# Fitting a nanobody to a charged helical surface

A surface that mixes charged and oily side chains poses a chemical problem. Covering the oily groups releases water, but covering a charge is costly unless the binder offers it a partner. Here a nanobody meets such a surface, mostly helical, on a CXXX repeat peptide modification system protein from Eubacteriales.

Target: MMNHIKVGKVTVAEKNFMLPIYNRRASLEELILTVSEKVHPDLYGKINNDLASTRIEYDNWWQKMQQKYSWKVNQNGYWIMDFNTCEVMLNEECEQANV

Starting nanobody: DVQLVESGGGLVQAGGSLGLSCAASGTISSKNIMGWYRQAPGKQREMVATSTSGGTTYYADSAKGRFTISRDNAKNTVYLQMNSLKPEDTAVYYCNYFSVGRGIRGRDYWGQGTQVTVSS

Folding the sequences together gives this model.
Amino acid sequence: MMNHIKVGKVTVAEKNFMLPIYNRRASLEELILTVSEKVHPDLYGKINNDLASTRIEYDNWWQKMQQKYSWKVNQNGYWIMDFNTCEVMLNEECEQANV
Amino acid sequence: DVQLVESGGGLVQAGGSLGLSCAASGTISSKNIMGWYRQAPGKQREMVATSTSGGTTYYADSAKGRFTISRDNAKNTVYLQMNSLKPEDTAVYYCNYFSVGRGIRGRDYWGQGTQVTVSS
Repeated sequence: MMNHIKVGKVTVAEKNFMLPIYNRRASLEELILTVSEKVHPDLYGKINNDLASTRIEYDNWWQKMQQKYSWKVNQNGYWIMDFNTCEVMLNEECEQANV
Repeated sequence: DVQLVESGGGLVQAGGSLGLSCAASGTISSKNIMGWYRQAPGKQREMVATSTSGGTTYYADSAKGRFTISRDNAKNTVYLQMNSLKPEDTAVYYCNYFSVGRGIRGRDYWGQGTQVTVSS
């Protein structure tokens, strides 16, 4: 079971900077799940490389936001953002449900 | 939660070799990607090499031919053998674990980093 804790909000400008990064990461994650690693190892490797670069951009933005807003640390979970409201939540998996 | 235990960093002369190790424990997904990233002072963190749980490896151009990533799935441990080291390989090396968890997107876990220093 997921435990959602609202930690704050970002500005619309900050959200607009992240939105294309988030969308690119989501698309690459879907591709890496659907492309057969055994059948297309070279394509899989290229997708993984692009995903690795995008994940770094993603992490840099979140680190910048944490530095600015001093939200709860994301050690045991991850932040998610509602792109309509710019609200940020810490999403943690419940240990009873996730063992 | 995934915890990563890194080892193997240190000081080595140019042309030398060094091996890194990273063991993952905790809630380990059946499909995951482990790898090594590095960050030199004043530069962005970059991918060095990755290994999927399915056996596919990928190397940055700077690592090809000199570095070898390998993986022991039974131990959830990834290794990086670095040969022919150059001063430009000096960086903090980070282990990364990327899982496709339950939900919409995968999750990243990072090690604390280990310093590799290559002297001329």

Every structure and binding effect described here is a computational prediction, not a measurement. Residues are numbered sequentially along each chain, without an antibody numbering scheme. Substitutions are always in the binder, and each step is compared with the current lead, initially the starting nanobody.

## CDR3 and CDR2 against the helical face

The first step is I104V, at a CDR3 residue with no steady target contact. Computationally, this binder performs comparably to the current lead, which stays. The valine only grazes target R25, Y58 and Y78, so trimming this side chain probably matters little.

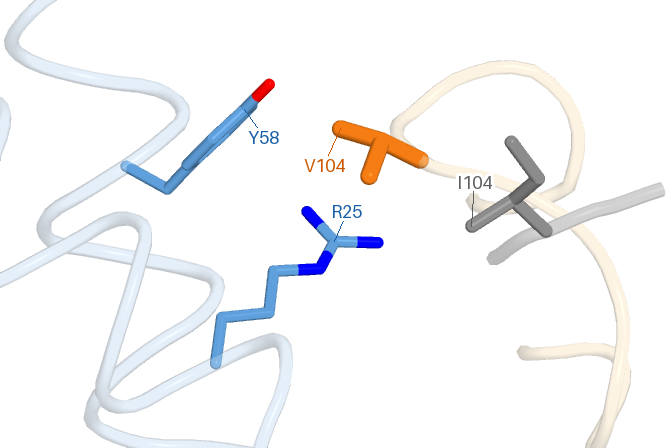
I104V near target R25 and Y58, with the old binder laid onto the new pose, the old side chain gray, the new one orange and target residues blue. Here and below, any dashes link polar atoms that lie close in one sampled model; only those that persist from model to model count as bonds in the text.

F98N replaces a CDR3 ring that rests against target E29, L51 and R55. Predicted engagement is greatly reduced, and no reliable pose emerges. A small polar amide probably cannot replace a ring that covers a leucine and the stems of charged side chains.

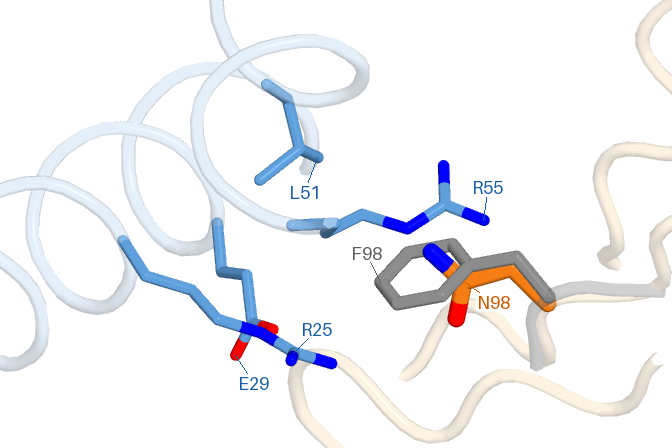
F98N, laid onto the earlier design's pose, with target R25, E29, L51 and R55.

In CDR2, T52 hydrogen-bonds to target E37 and packs against E37 and Y44. With T52A, the complex is expected to form about as readily, leaving the lead unchanged. Alanine hardly reaches either residue, but the backbone of binder G55 gains a hydrogen bond to E37, which may compensate.

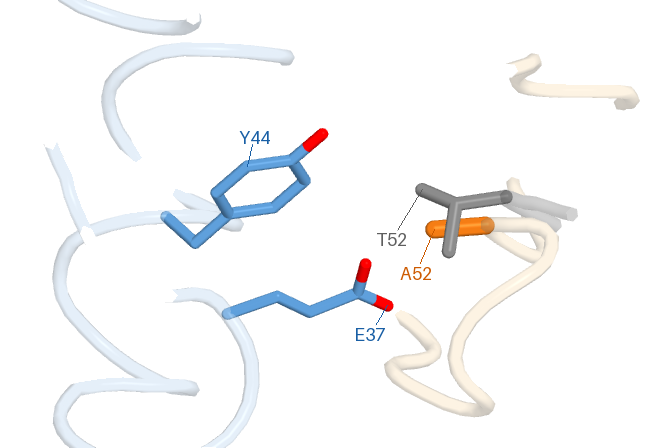
T52A beside target E37 and Y44.

V100L lengthens a CDR3 side chain that touches target L33. In the model this binder compares favorably and becomes the current lead. Leucine now packs against target I32, suggesting that its extra reach suits this hydrophobic patch. Elsewhere, binder Y58 replaces binder I33 in contacting target N48, and binder R105 no longer sits close to the like charge of target R25.

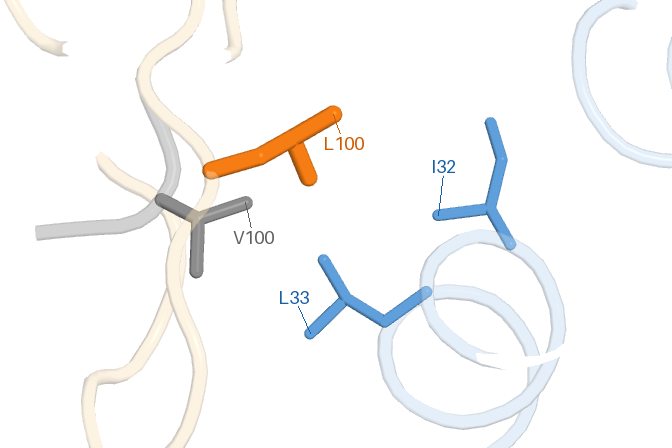
V100L with target I32 and L33.

D108S removes a CDR3 carboxylate that forms salt bridges with target R25 and R55 while lying near the negative D59. Computed engagement falls sharply, with no dependable pose. Pairing with the arginines apparently outweighs any repulsion from D59.

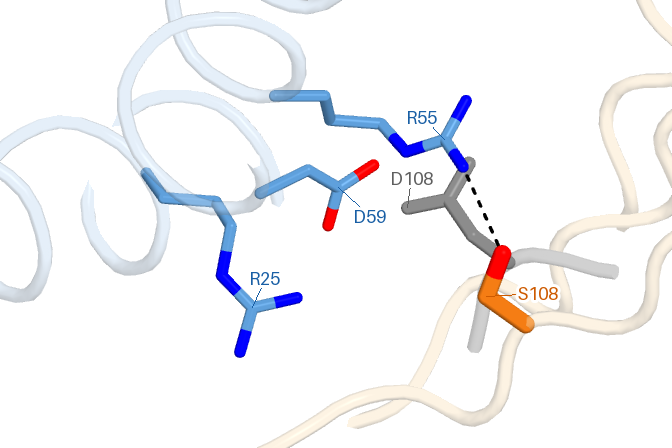
D108S with target R25, R55 and D59.

## The patch around target L33

Binder R102, in CDR3, packs against target L33 and hydrogen-bonds to its backbone. After R102K, the complex is predicted to form much as before, so arginine stays. Lysine only brushes L33, implying that these contacts contribute little.

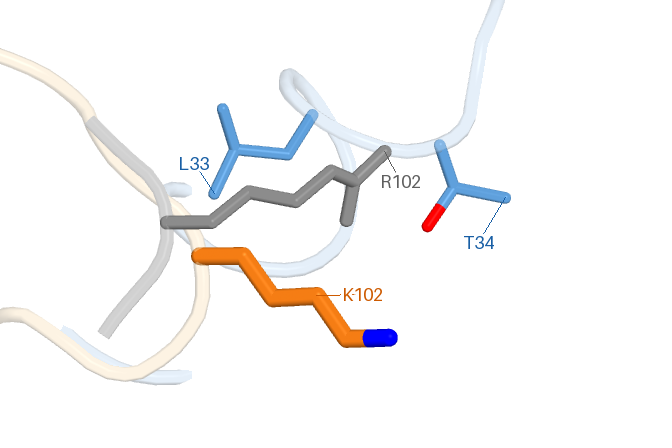
R102K near target L33 and T34.

K31I changes a CDR1 lysine that scarcely reaches target L33. Modelled binding improves, and this becomes the current lead. Isoleucine packs against L33, while binder Y37 gains contact with target A52. A branched hydrocarbon is plausibly a better neighbor for leucine than a flexible, charged chain.

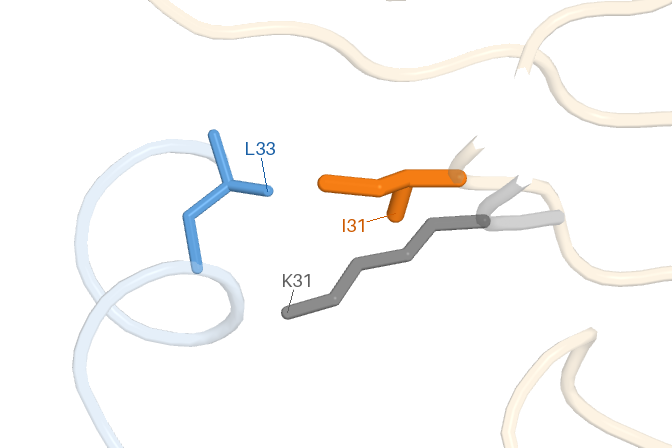
K31I beside target L33.

## CDR3 along the target's arginines and tyrosines

R105I replaces an arginine that packs against target Y22 and hydrogen-bonds to target Y58. Predicted engagement rises, making this the current lead. Isoleucine gives up the hydrogen bond but lies against target Y22, R25 and A26, and binder D1 picks up contact with target N76. Nonpolar packing seems to be worth more here than the polar contact.

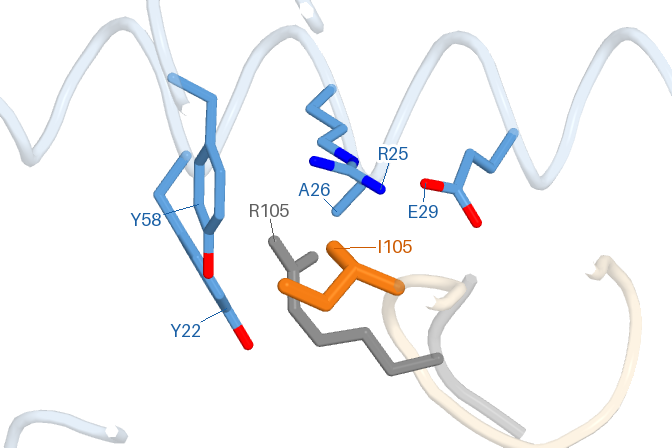
R105I among target Y22, R25, A26, E29 and Y58.

The next step combines N96K, L100R and D108P in CDR3. In the lead, N96 hydrogen-bonds to target R55, L100 packs against target E29 and I32, and D108 pairs with target R25 and R55. The complex is expected to form far less readily, and no convincing pose is found. Adding positive charges and removing a negative one probably suits this arginine-bearing site poorly, though no single substitution can be blamed.

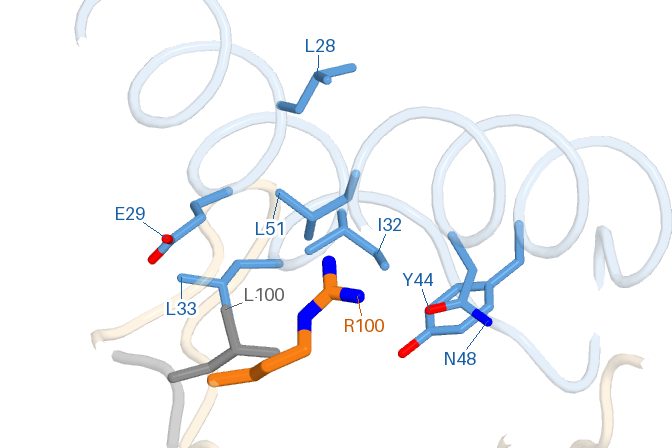
L100R, laid onto the earlier design's pose, with target L28, E29, I32, L33, Y44, N48 and L51.

R107H alters a CDR3 residue that lies against target Y78 and forms a salt bridge with target E93. Computationally, the variant binds far less favorably than the current lead. Histidine keeps the Y78 contact but loses the salt bridge, and binder D1 leaves target N76. Being shorter and mostly neutral, histidine is probably a poor partner for E93.

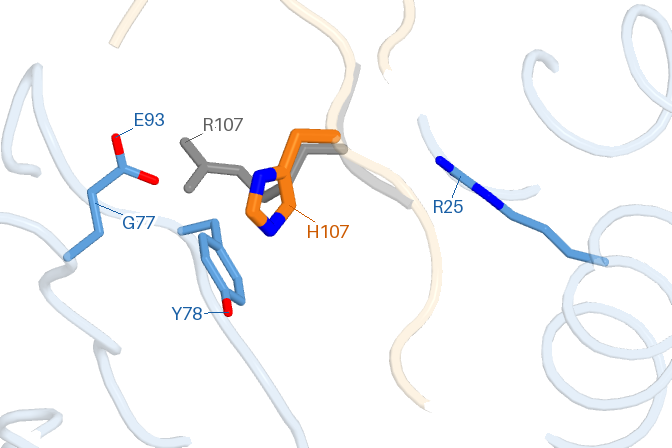
R107H with target R25, G77, Y78 and E93.

## The acidic loop and the neighboring helices

In CDR2, T56 hydrogen-bonds to target E37 through both backbone and side chain. T56M leaves predicted engagement about level and is not carried forward. Methionine packs against E37 instead, and binder M47 gains contact with target A52. The hydrogen bonds therefore appear replaceable.

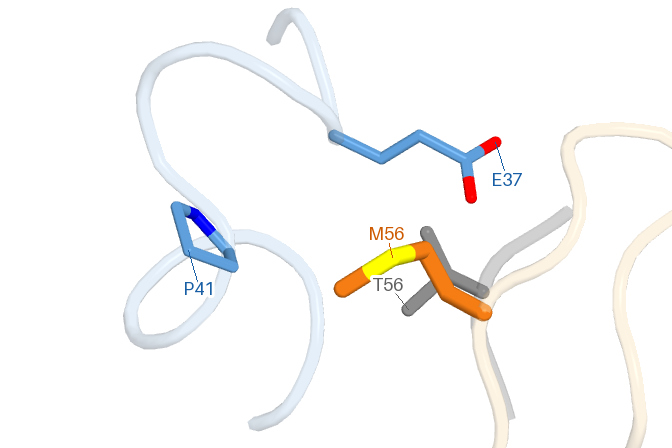
T56M near target E37 and P41.

D108Q puts a neutral amide in place of the carboxylate paired with target R25 and R55. The complex is predicted to form much less readily, and the binder finds no reliable pose. Glutamine can hydrogen-bond, so the result suggests that polarity alone is insufficient.

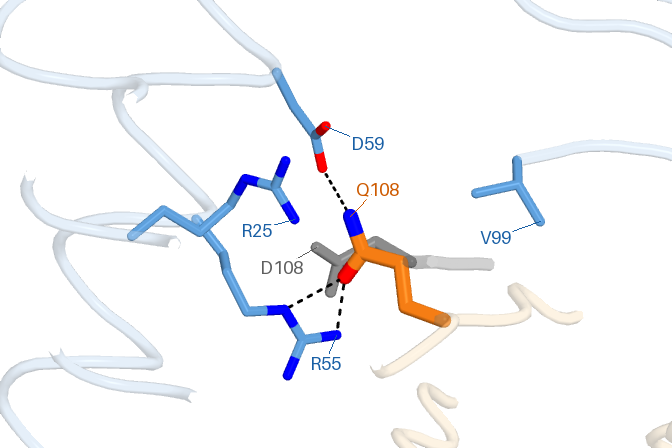
D108Q with target R25, R55 and D59.

D108S now returns, removing the same salt bridges from a lead that has since gained I31 and I105. Modelled binding is again far worse, without a trustworthy pose. The added packing apparently cannot make up for the missing charge.

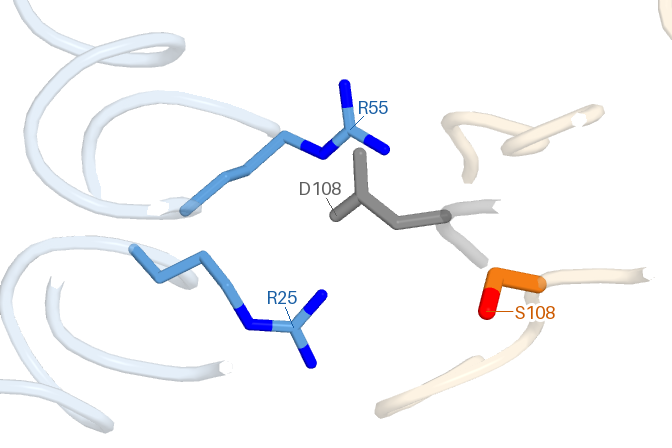
D108S beside target R25 and R55.

Y58F removes the hydroxyl from the binder's CDR2 tyrosine, which rests on target Y44 and G45. Computed engagement is comparable, so the lead stands. Phenylalanine keeps those contacts and also touches target N48, suggesting that the ring does the work.

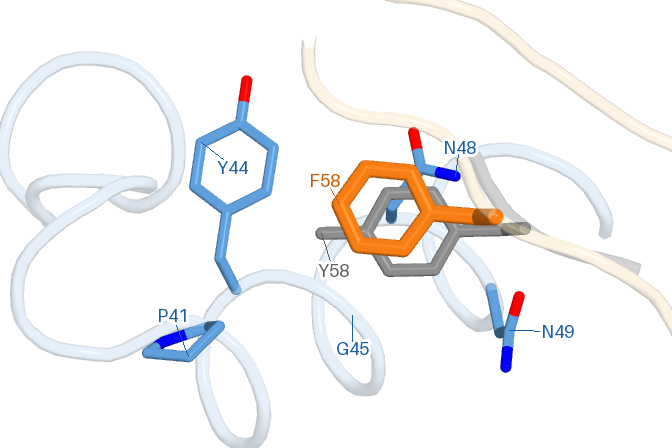
Binder Y58F with target P41, Y44, G45, N48 and N49.

T52N revisits the threonine that hydrogen-bonds to target E37 and packs against E37 and Y44. The complex is expected to form far less readily, with no credible pose. Since alanine is tolerated, the lost hydroxyl is an unlikely cause. The longer amide may simply not fit.

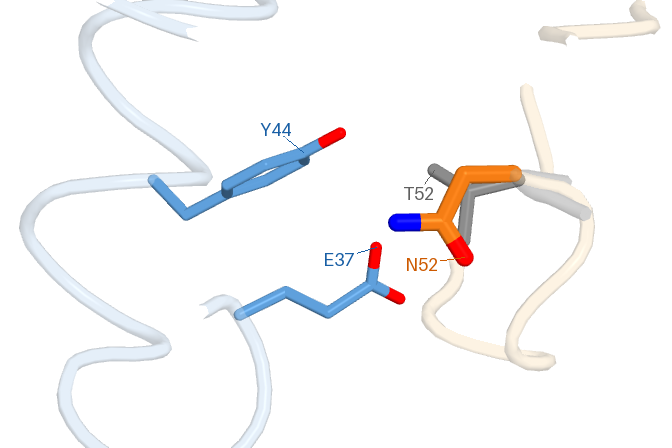
T52N, laid onto the earlier design's pose, with target E37 and Y44.

T56R places a positive charge where threonine hydrogen-bonds to target E37. In the model, this binder falls far behind the current lead. Yet arginine forms a salt bridge with E37 and packs against it and target P41, while binder T52 loses contact with target Y44. These contacts do not explain so large a drop, but they show that a new salt bridge guarantees nothing.

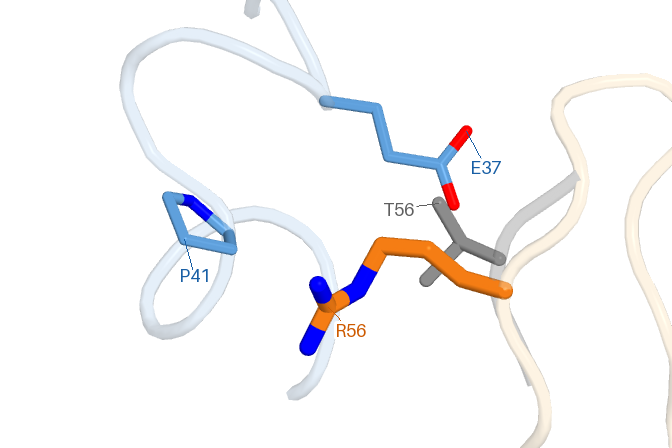
T56R near target E37 and P41.

## Across CDR2 and CDR3

G54A, L100Y and D108T come together. G54 in CDR2 grazes target E37 and K38, L100 packs against target E29 and I32, and D108 pairs with target R25 and R55. Predicted engagement drops steeply, and no reliable pose remains. Given the earlier steps, losing the carboxylate could suffice, so this says little about the other substitutions.

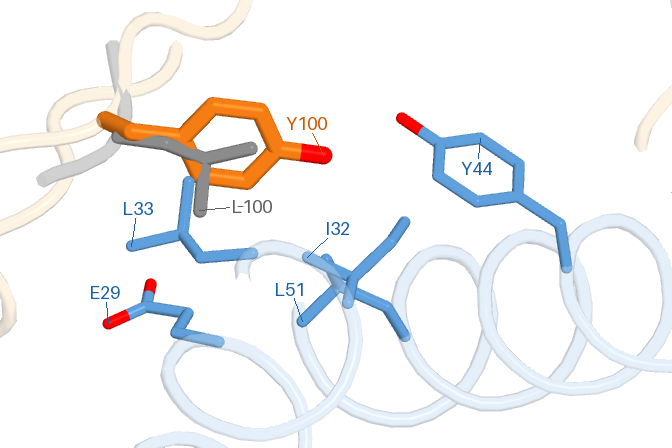
L100Y with target E29, I32, L33, Y44 and L51.

F98V swaps the ring lying against target E29, L51 and R55 for a smaller hydrocarbon. The complex is predicted to form far less readily. Valine retains only R55, and the contacts of binder D1 with target N76 and binder Y58 with target Y44 also disappear. Together with F98N, this suggests that the position needs bulk, and that being nonpolar is not enough.

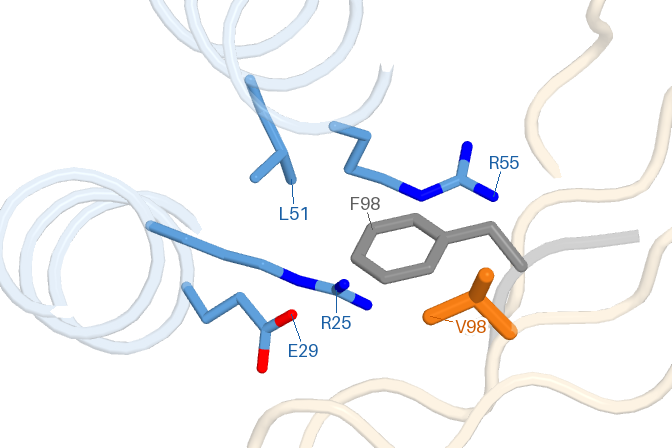
F98V with target R25, E29, L51 and R55.

T56S, Y58F and G101K are made together. T56 hydrogen-bonds to target E37, binder Y58 rests on target Y44 and G45, and G101 in CDR3 barely reaches target L33. Computationally, the combination binds better and becomes the current lead. Serine and phenylalanine preserve their predecessors' contacts, and lysine only skims L33. Binder R102 regains its packing and backbone hydrogen bond with L33, while binder I105 loses target A26. Y58F alone made little difference, and neither of the others is tested singly, so the gain cannot be assigned.

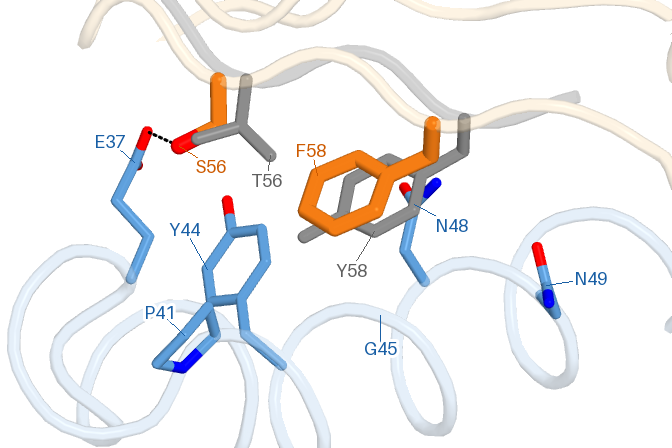
Binder Y58F and T56S with target E37, P41, Y44, G45, N48 and N49.

## The whole interface

The best design carries K31I, T56S, Y58F, V100L, G101K and R105I. Its predicted binding is far better than that of the starting nanobody, and its interface is modelled with confidence.

Final nanobody: DVQLVESGGGLVQAGGSLGLSCAASGTISSINIMGWYRQAPGKQREMVATSTSGGSTFYADSAKGRFTISRDNAKNTVYLQMNSLKPEDTAVYYCNYFSLKRGIIGRDYWGQGTQVTVSS

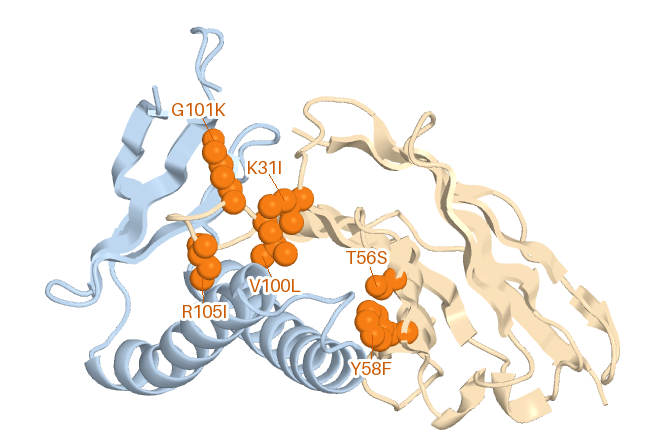
The final complex, with the target pale blue, the binder pale orange and side chains that differ from the start shown as orange spheres.

The predictions favor a binder built around a carboxylate at position 108 for target R25 and R55, a large ring at 98 against target E29, L51 and R55, and an arginine at 107 reaching target Y78 and E93. Around these, they favor aliphatic side chains: isoleucine at binder 31 for target L33, leucine at 100 for target I32, and isoleucine at 105 for target Y22 and the stem of R25. In CDR2, a small residue at 52, a small hydroxyl-bearing residue or methionine at 56, and an aromatic ring at 58 suit the surface around target E37, Y44 and G45.

The changes to avoid, by the same predictions, are neutralizing binder 108, shrinking 98, and placing histidine at 107, asparagine at 52 or arginine at 56.